The target is a bacterial toxin, or possibly one domain of it.

Target sequence: MCATLYSMKPINWNSTKNQQLISERGISFEDIVFYLQQGALLDDTEHPNSDKYPNQRVFVINIDDYAYLVPYVENQKEIFLKTVIPSRKATKQYLGES

Starting antibody Fv: VH: QVQLQESGPGLVKPSETLSLTCTVSGGAGLIRLAYWGWIRQPPGKGLEWIGSILAGESTNYNPSLKSRVTISVDTSKNQFSLKMNSMTAADTAVYYCARAAKIRTRSSRGPSHIVILYWGQGTLVTVSS VL: QSALTQPPSVSGAPGQRVAISCTGSSANVGAGYGVHWYQQLPRTAPKLLIYGNDKRYSGVPDRFSGSQSGTSASLVITGLQPEDEADYFCQSFDSSLNEIVFGTGTKVTVL

The two are predicted to dock like this:
């Protein structure tokens, strides 16, 4: 049996933050899970502020030719998504469009 | 940054099975959430897609190779593998593992693009007795 | 197996412009899946150069540009430099095969 999202730790998030993202940016954590399942992940890297957030990593996801940063934490039981941040710097770095 | 490294034998006898492994580093969750594929290049020739796997979903194989190819994933080791049965001299090539992404761009309103973002170093496999 | 057609070779002097065509069909290049280009320097793995027809990947010099029209795509190198001597491959997705397809490859020689 191949490893899948179905055999991965559950992906969770704060429901209040999710509603905030929907209202402010029109994107949900459910959308992020969908993009991950479709292979839109560009990178999985350490948080750029690793001194302040040493246990956080960042998914870099391509949505409509723009890179979004999704900080997350992971423990033995779950992957927990923190927020979704559109990033011009990551767009230039990973997608090369000026 | 994601890094890919092929490993396996460089010499395979005719009729035997090739077994290669690609180890993924630089991204602990990537093997479970991305497209992973194999590409080969006979010496002095072009590139041929062998197949891919979206971790845990489905495999997609080159139809001309499908009957003798299996791609699998081991998430506990951040590895994916290629097995190709019934090797012949025509299968001598450099074999690359690869990480692909599904990308949508503003200049394309249609289906998502499948683009190869990262390539392994490549490993030469010679089929000889 | 279907492949995208590229010229086997093109050449130019340093500073000149070369163009590489990539010809496909309505099932691939013409289907809106995009055309991607890879540079393969001698004895190295290919690396991504242009994706989505015309977008330069991170770190790629602006002398490389891409375009697509109808069932064909083109990679253009301006200000040709000795380090651009390499093999170049286009790539698309073919909806009738449900599979990635590569171009036949073009060797660029810098004179």
């Amino acid at each position: 049996m191949c490893a899948t999202l179905y055999s991965m730790k559950p992906i969770n998030w704060n429901s209040t933050k999710n509603q905030q993202l929907i209202s402010e940016r029109g994107i949900s954590f459910e959308d992020i899970v969908f993009y991950l399942q479709q292979g839109a992940l560009l990178d999985d890297t350490e948080h750029p502020n690793s001194d302040k957030y040493p246990n956080q990593r960042v998914f870099v996801i391509n949505i409509d030719d723009y890179a979004y940063l999704v900080p997350y934490v992971e423990n033995q039981k779950e992957i927990f998504l923190k927020t979704v941040i559109p990033s011009r710097k990551a767009t230039k770095q990973y997608l090369g469009e000026s | 940054q994601v890094q890919l490294q092929e490993s396996g034998p460089g010499l395979v006898k005719p009729s035997e099975t090739l077994s290669l492994t690609c180890t993924v580093s630089g991204g602990a969750g990537l093997i479970r959430l991305a497209y992973w594929g194999w590409i080969r290049q006979p010496p002095g020739k072009g590139l041929e897609w062998i197949g891919s796997i979206l971790a845990g979903e489905s495999t997609n194989y080159n139809p001309s190779l499908k009957s003798r190819v299996t791609i699998s994933v081991d998430t506990s080791k951040n590895q994916f593998s290629l097995k190709m049965n019934s090797m012949t001299a025509a299968d001598t090539a450099v074999y690359y593992c690869a990480r692909a992404a599904k990308i949508r761009t503003r200049s394309s309103r249609g289906p998502s693009h499948i683009v190869i973002l990262y390539w392994g170093q490549g490993t030469l496999v010679t089929v000889s007795s | 197996q279907s492949a995208l057609t590229q010229p086997p070779s093109v050449s130019g002097a340093p500073g000149q412009r070369v163009a590489i065509s990539c010809t496909g069909s309505s099932a691939n290049v013409g289907a809106g899946y995009g055309v991607h280009w890879y540079q393969q320097l001698p004895r190295t793995a290919p690396k991504l150069l242009i994706y989505g027809n015309d977008k330069r990947y991170s770190g790629v010099p602006d002398r490389f540009s891409g375009s697509q029209s109808g069932t064909s795509a083109s990679l253009v190198i301006t200000g040709l430099q000795p380090e651009d001597e390499a093999d170049y491959f286009c790539q698309s997705f073919d909806s009738s095969l449900n599979e990635i397809v590569f171009g036949t490859g073009t060797k660029v020689t810098v004179l």

The site spans helix, strand and loop. The starting heavy chain meets M8, F59, E74, the stretch from Q38 to D44, N62 and D65, while the light chain reaches D65 and the helical Q93 to L95. Antibody residues carry H: or L:, target residues have no prefix, and numbering is sequential along each chain. All structures and binding effects here are calculated, and only experiments could confirm them. Each trial mutates the parent, the best design so far, and is compared with it.

Trial 1. H:A101 in CDR-H3 grazes G39, L41 and L42, while framework residue L:Y51 hydrogen-bonds to D65 and the L95 backbone. What does H:A101V/L:Y51L do?

Prediction: The pair is damaging, and the parent stays. No reliable binding mode emerges. Valine adds bulk and leucine cannot make tyrosine's side-chain hydrogen bonds, but their effects cannot be separated here.

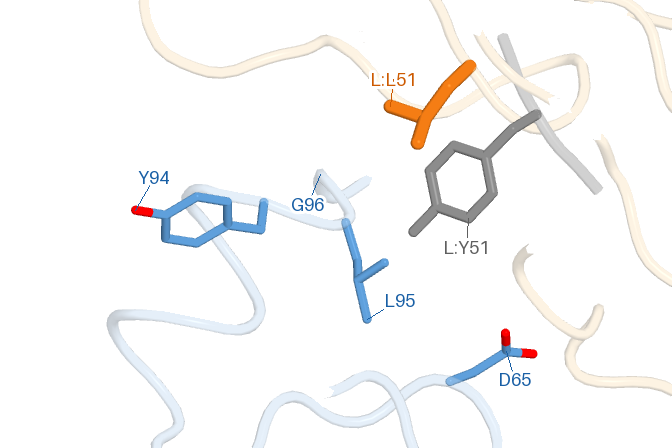
L:Y51L near D65, Y94 and L95, with the old side chain gray, the new one orange and target residues blue. Each close-up shows one of several predicted models, with close polar atoms joined by dashes; some don't hold up in repeat predictions, and the text doesn't count them.

Trial 2. H:Y35 in CDR-H1 rests on G39, and H:G56 in CDR-H2 skims C2 and T4. How does H:Y35R/H:G56Q fare?

Prediction: It is expected to be damaging and is dropped. The antibody's placement becomes uncertain. Arginine may replace the ring poorly, or the loop may need glycine's flexibility.

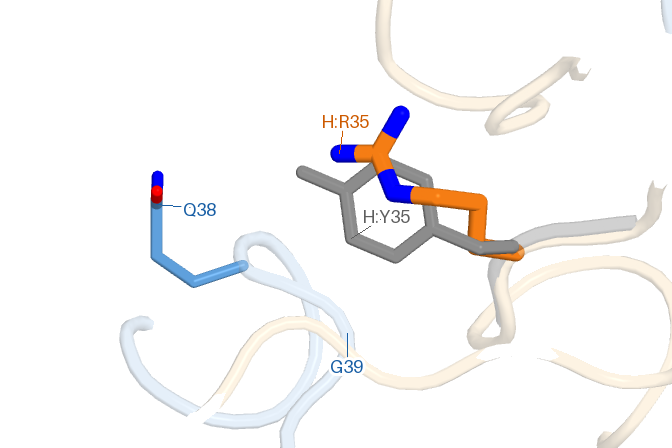
H:Y35R near Q38 and G39, with the variant laid onto the parent's pose.

Trial 3. H:G29 in CDR-H1 hydrogen-bonds to D44 through its backbone, and L:Y51 still bonds to D65 and L95. What follows from H:G29N/L:Y51L?

Prediction: This is strongly advantageous and becomes the parent. H:N29 keeps the D44 bond, nestles against M8 and F59, and hydrogen-bonds to Y72 and E74. L:L51 retains only packing against L95, and CDR-H3 releases D65 as H:I103 reaches L95. A small amide plausibly suits the partly polar pocket that glycine left empty, though neither mutation is tested alone.

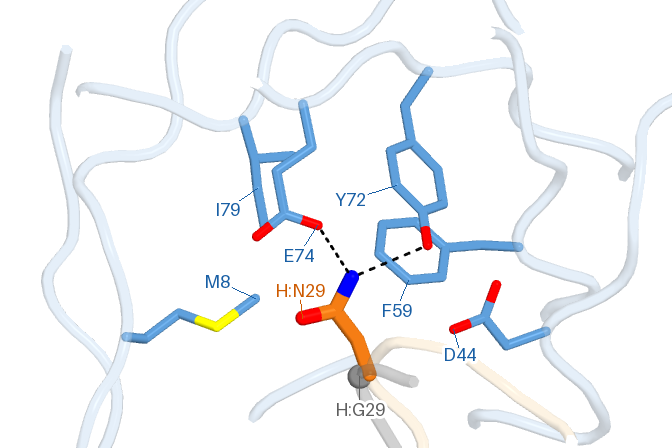
H:G29N among M8, D44, F59, Y72 and E74.

Trial 4. H:A101 lies lightly against G39, L41 and L42, and H:I103 presses on N62 and L95. What is the effect of H:A101E/H:I103T?

Prediction: It is severely damaging and is discarded. Both new residues hydrogen-bond to N62, but H:T103 misses L95 and H:R104 loses its backbone bond to N62. Placing a carboxylate against A40 and L42 while giving up nonpolar contact probably costs more than the new bonds repay.

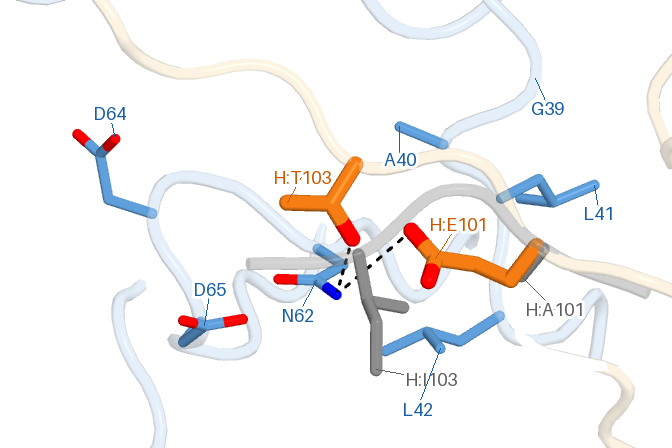
H:A101E/H:I103T near A40, L42 and N62.

Trial 5. H:L33 covers M8, L41 and F59, and L:L51 sits against L95. How does H:L33A/L:L51R compare?

Prediction: Severe damage is expected, so the parent stands. The complex cannot be placed reliably. Alanine likely leaves a hydrophobic patch uncovered, and arginine brings charge to a nonpolar contact.

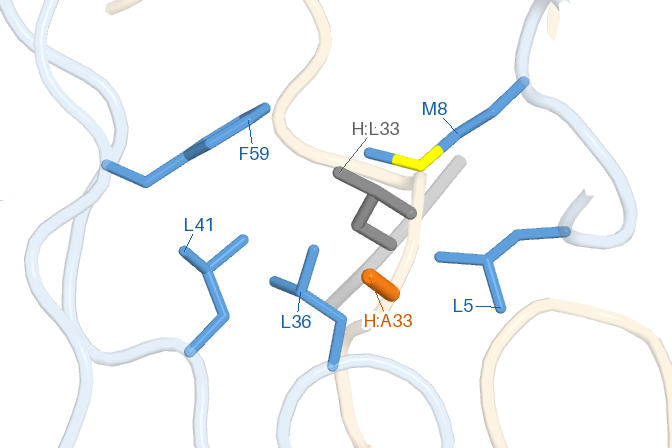
H:L33A near M8, L41 and F59.

Trial 6. L:L51 contacts L95, and L:S58 in CDR-L2 contacts Q93. What happens with L:L51F/L:S58T?

Prediction: The pair is very damaging and is not kept. No dependable pose is found. Both side chains grow, so crowding against the helix is possible, although tyrosine fitted at L:51 in the starting design.

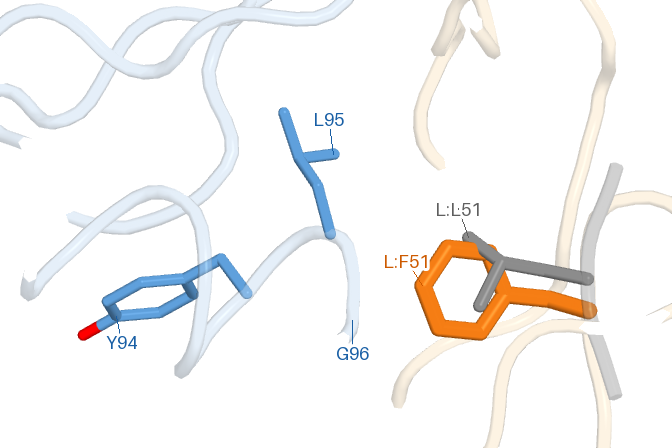
L:L51F near Y94, L95 and G96.

Trial 7. H:L54 in CDR-H2 leans on Q38 and G39, and H:S108 in CDR-H3 brushes D64. What comes of H:L54N/H:S108G?

Prediction: The design is rejected as severely damaging. Neither new residue holds a lasting contact, though CDR-H3 gains backbone bonds to D64 and D65. Losing leucine's nonpolar cover may be the cost, or glycine may loosen the loop.

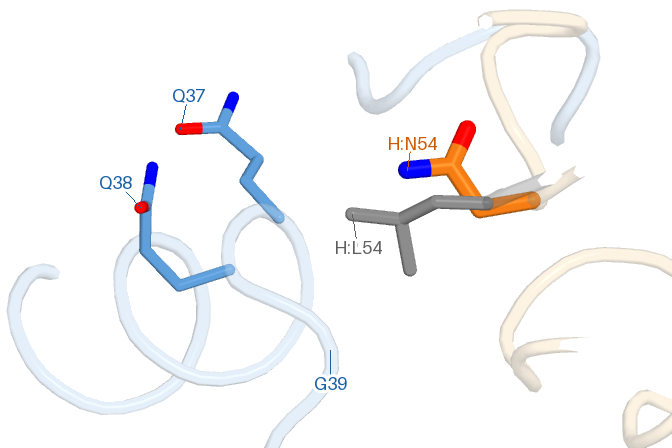
H:L54N near Q37, Q38 and G39.

Trial 8. H:L30 in CDR-H1 lies across L41, D43 and D44, while H:S108 grazes D64. How does H:L30Q/H:S108K do?

Prediction: It is damaging, and the parent remains. H:Q30 hydrogen-bonds to D43 but leaves L41, H:N29 loses F59, and H:K108 hardly engages D64. Despite its acidic neighbors, H:30 seems to need hydrophobic bulk.

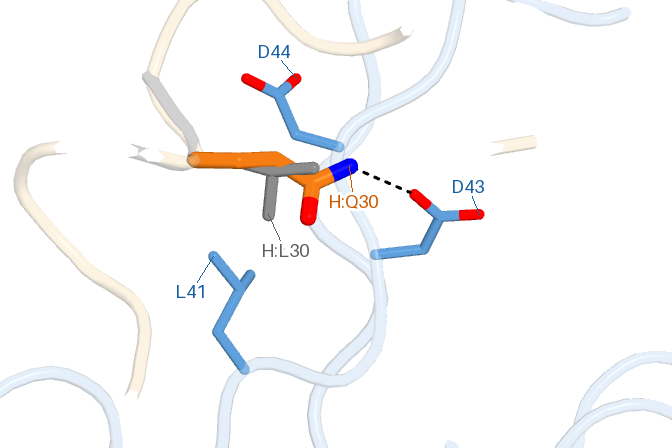
H:L30Q near L41, D43 and D44.

Trial 9. In CDR-L2, L:D54 just reaches S98, and L:R56 hydrogen-bonds to the backbones of E97 and S98. What does L:D54E/L:R56L bring?

Prediction: A strongly damaging result leaves the parent in place. The binding mode is unresolved. Removing a positive charge beside the target's acidic tail may contribute.

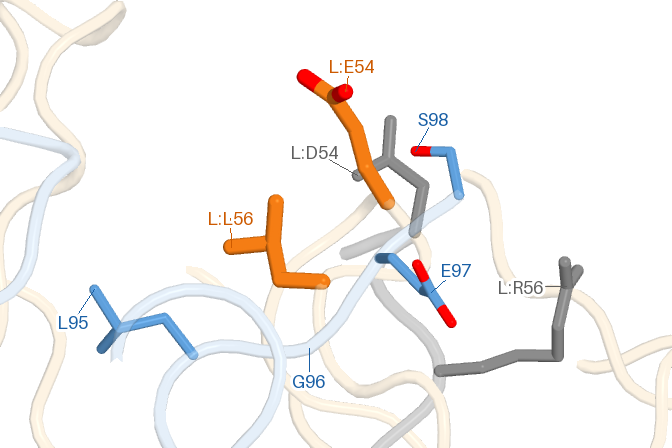
L:D54E/L:R56L near E97 and S98, with the variant laid onto the parent's pose.

Trial 10. H:A28 touches R57 and bonds to D44 through its backbone, while H:I103 contacts N62 and L95. What is expected of H:A28T/H:I103D?

Prediction: It is severely damaging and is set aside. No trustworthy pose results. Aspartate is probably a poor partner for L95, and branched threonine may also disturb CDR-H1.

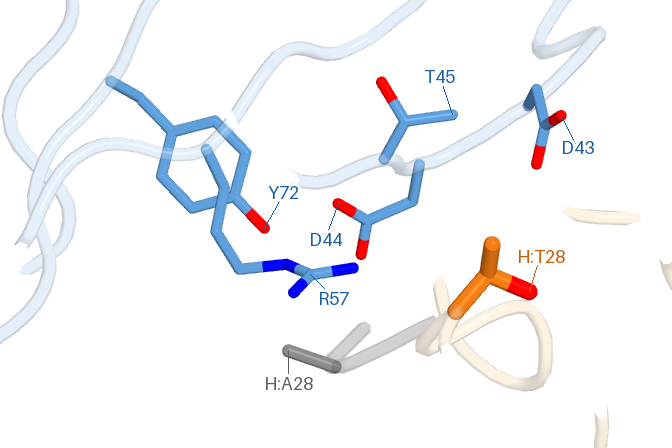
H:A28T near D44 and R57, with the variant laid onto the parent's pose.

Trial 11. H:L30 spans L41, D43 and D44, and H:I103 bridges N62 and L95. How does H:L30A/H:I103V perform?

Prediction: The damage is large, so neither mutation is kept. H:A30 loses steady contact, H:A28 and H:N29 lose their D44 bonds, and H:V103 reaches only N62. Together with the earlier trials, this suggests that size matters here as well as hydrophobicity.

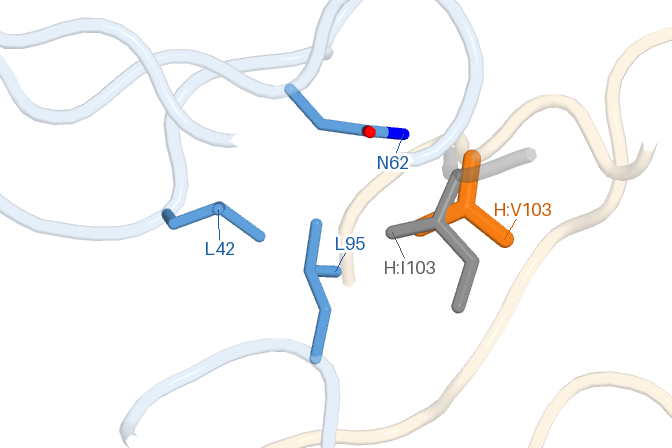
H:I103V near L42, N62 and L95.

Trial 12. H:L54 rests on Q38 and G39, and L:Y57 in CDR-L2 rests on Y94. What does H:L54S/L:Y57W do?

Prediction: It is highly damaging, and the parent is retained. The model finds no convincing arrangement. A polar residue may again suit H:54 poorly, or tryptophan may be too large beside Y94.

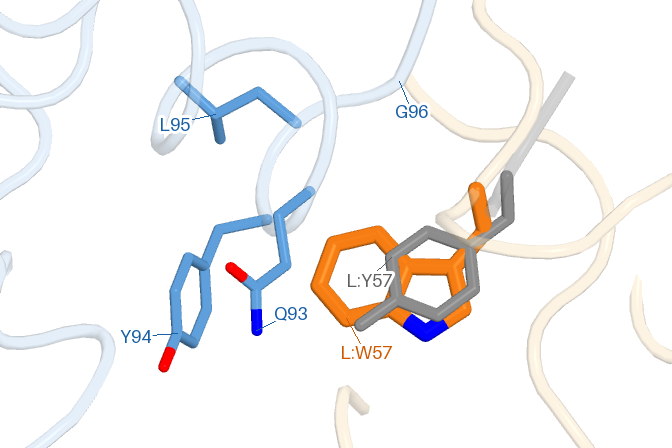
L:Y57W near Q93, Y94 and L95.

Trial 13. H:E57 in CDR-H2 contacts Y6, and H:L117 in CDR-H3 skims L42 and Y94. What results from H:E57W/H:L117F?

Prediction: This is severely damaging and goes no further. H:W57 meets Q37 instead of Y6, and H:F117 settles against L42. CDR-H1 loses its backbone bonds to D44 and the contact of H:N29 with F59, suggesting that the added bulk shifts the antibody.

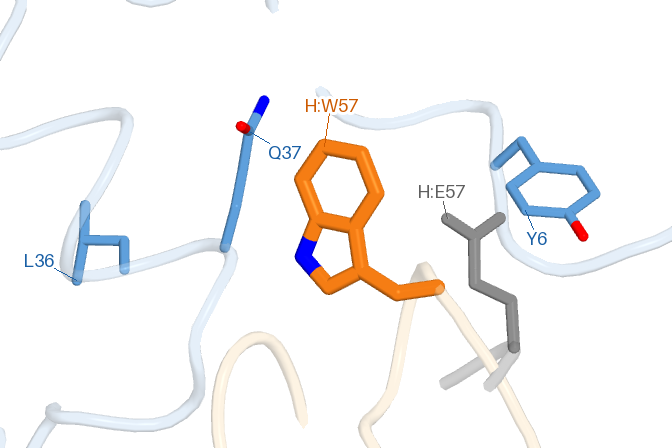
H:E57W near Y6, L36 and Q37.

Trial 14. H:A55 in CDR-H2 brushes Y6, and L:Y57 lies against Y94. How does H:A55G/L:Y57F fare?

Prediction: The pair is advantageous and gives the new parent. Both positions keep their contacts, and H:R99 gains a salt bridge to D43. The hydroxyl at L:57 appears dispensable. Slight trimming may let the antibody settle, but the local contacts do not explain the gain.

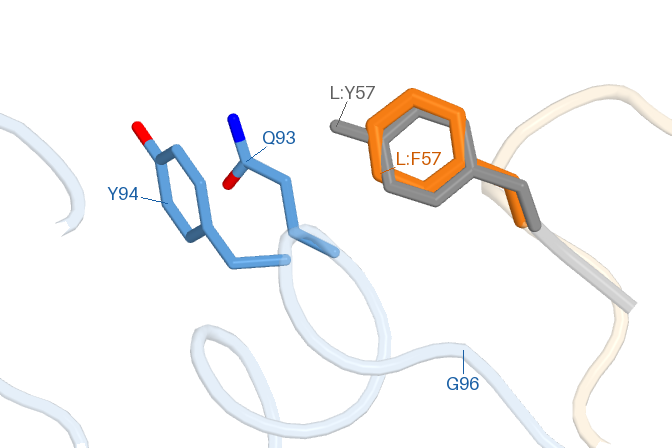
L:Y57F near Q93, Y94 and G96.

Trial 15. H:G55 grazes Y6, and H:S108 now has no lasting target contact. What is the effect of H:G55V/H:S108R?

Prediction: It is strongly damaging and is dropped. H:R108 forms a salt bridge with D31 and touches F34, but H:E57 loses Y6 and H:L30 loses D43. Valine, which only skims S7, may distort CDR-H2, or arginine may pull CDR-H3 out of position.

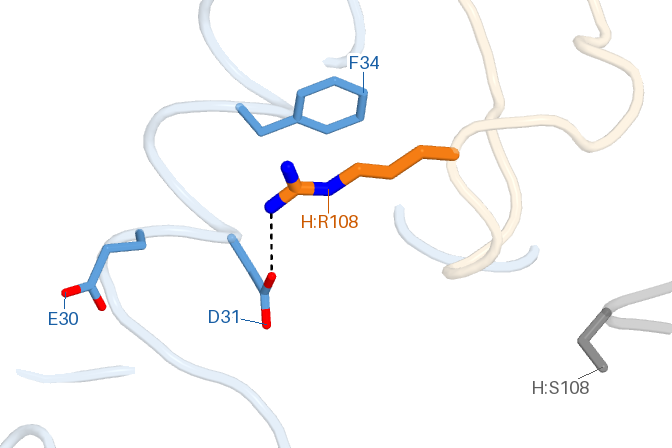
H:S108R near E30, D31 and F34, with the parent laid onto the new pose.

Trial 16. H:A28 touches R57, and H:K102 shares a backbone hydrogen bond with G39. What follows from H:A28S/H:K102N?

Prediction: Heavy damage is expected, and the parent holds. H:S28 makes a backbone bond to D44, and H:N102 adds a bond to the Q38 backbone. However, the H:R99 salt bridge to D43 and the H:R104 bond to N62 disappear, which may outweigh those gains.

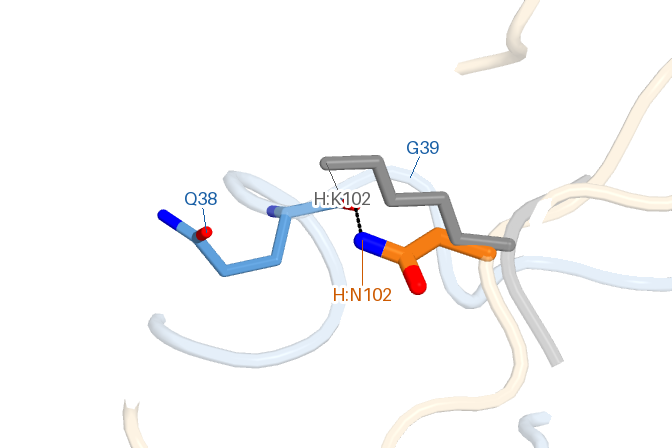
H:K102N near Q38 and G39.

Trial 17. In CDR-H3, H:S112 makes no steady target contact, and H:L117 sits on L42. How does H:S112L/H:L117Y compare?

Prediction: It is advantageous and is adopted as the parent. H:Y117 contacts both L42 and Y94 and hydrogen-bonds to the Y94 backbone, a bond that neither leucine nor phenylalanine could make with its side chain. That is a plausible source of the gain, although H:L112, still clear of the target, could act indirectly.

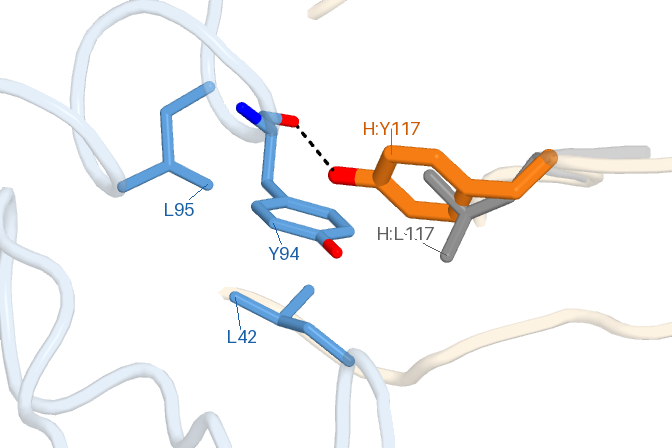
H:L117Y near L42, Y94 and L95.

Trial 18. H:A28 meets R57, and H:A101 lightly touches G39, L41 and L42. What does H:A28S/H:A101V do?

Prediction: The combination is damaging and is not carried forward. H:S28 again bonds to D44 through its backbone, and H:V101 fits against A40 and L42. As in trial 16, H:R99 loses D43 and H:R104 loses N62, so the new contacts may come at the expense of CDR-H3's seating.

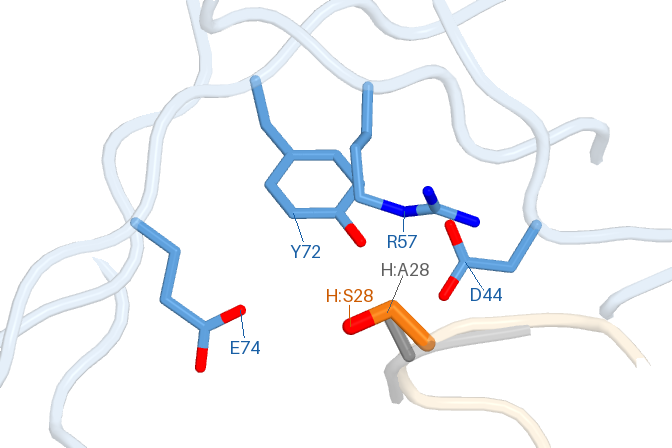
H:A28S near D44, R57, Y72 and E74.

The best design is the parent from trial 17, carrying H:G29N/H:A55G/H:S112L/H:L117Y/L:Y51L/L:Y57F. It is predicted to be strongly advantageous over the start, with a confidently modelled interface.

Final sequence: VH: QVQLQESGPGLVKPSETLSLTCTVSGGANLIRLAYWGWIRQPPGKGLEWIGSILGGESTNYNPSLKSRVTISVDTSKNQFSLKMNSMTAADTAVYYCARAAKIRTRSSRGPLHIVIYYWGQGTLVTVSS VL: QSALTQPPSVSGAPGQRVAISCTGSSANVGAGYGVHWYQQLPRTAPKLLILGNDKRFSGVPDRFSGSQSGTSASLVITGLQPEDEADYFCQSFDSSLNEIVFGTGTKVTVL

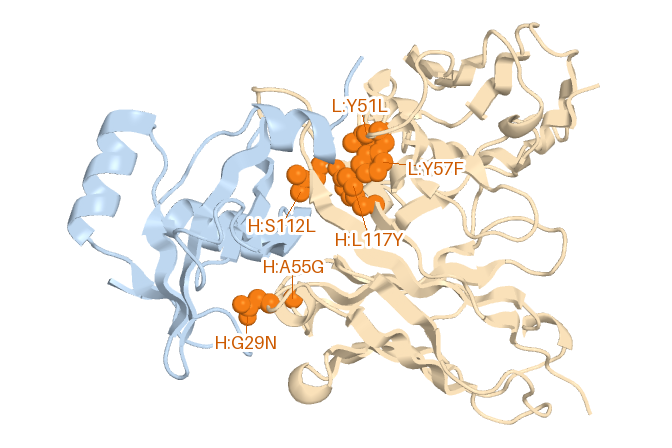
The whole final complex, with the target pale blue, the antibody pale orange and side chains that differ from the start as orange spheres.

Since mutations came in pairs, the preferences at single positions are inferred. In CDR-H1, the predictions favor a small amide at H:29, bonding to Y72 and E74, with leucines at H:30 and H:33 covering L41, M8 and F59. In CDR-H2, they favor leucine at H:54 against G39 and little bulk at H:55. In CDR-H3, they favor arginine at H:99 for D43, backbone bonds from H:102 and H:104 to G39 and N62, isoleucine at H:103 reaching L95, and tyrosine at H:117 bridging L42 and Y94. On the light chain, they favor leucine at L:51 against L95, phenylalanine at L:57 against Y94, and arginine at L:56 beside E97 and S98.

The predictions argue against shrinking the hydrophobic anchors or making them polar, enlarging H:A28 or H:A101, and crowding the helix around Y94. New hydrogen bonds and salt bridges appear to be a poor trade when they displace these established contacts.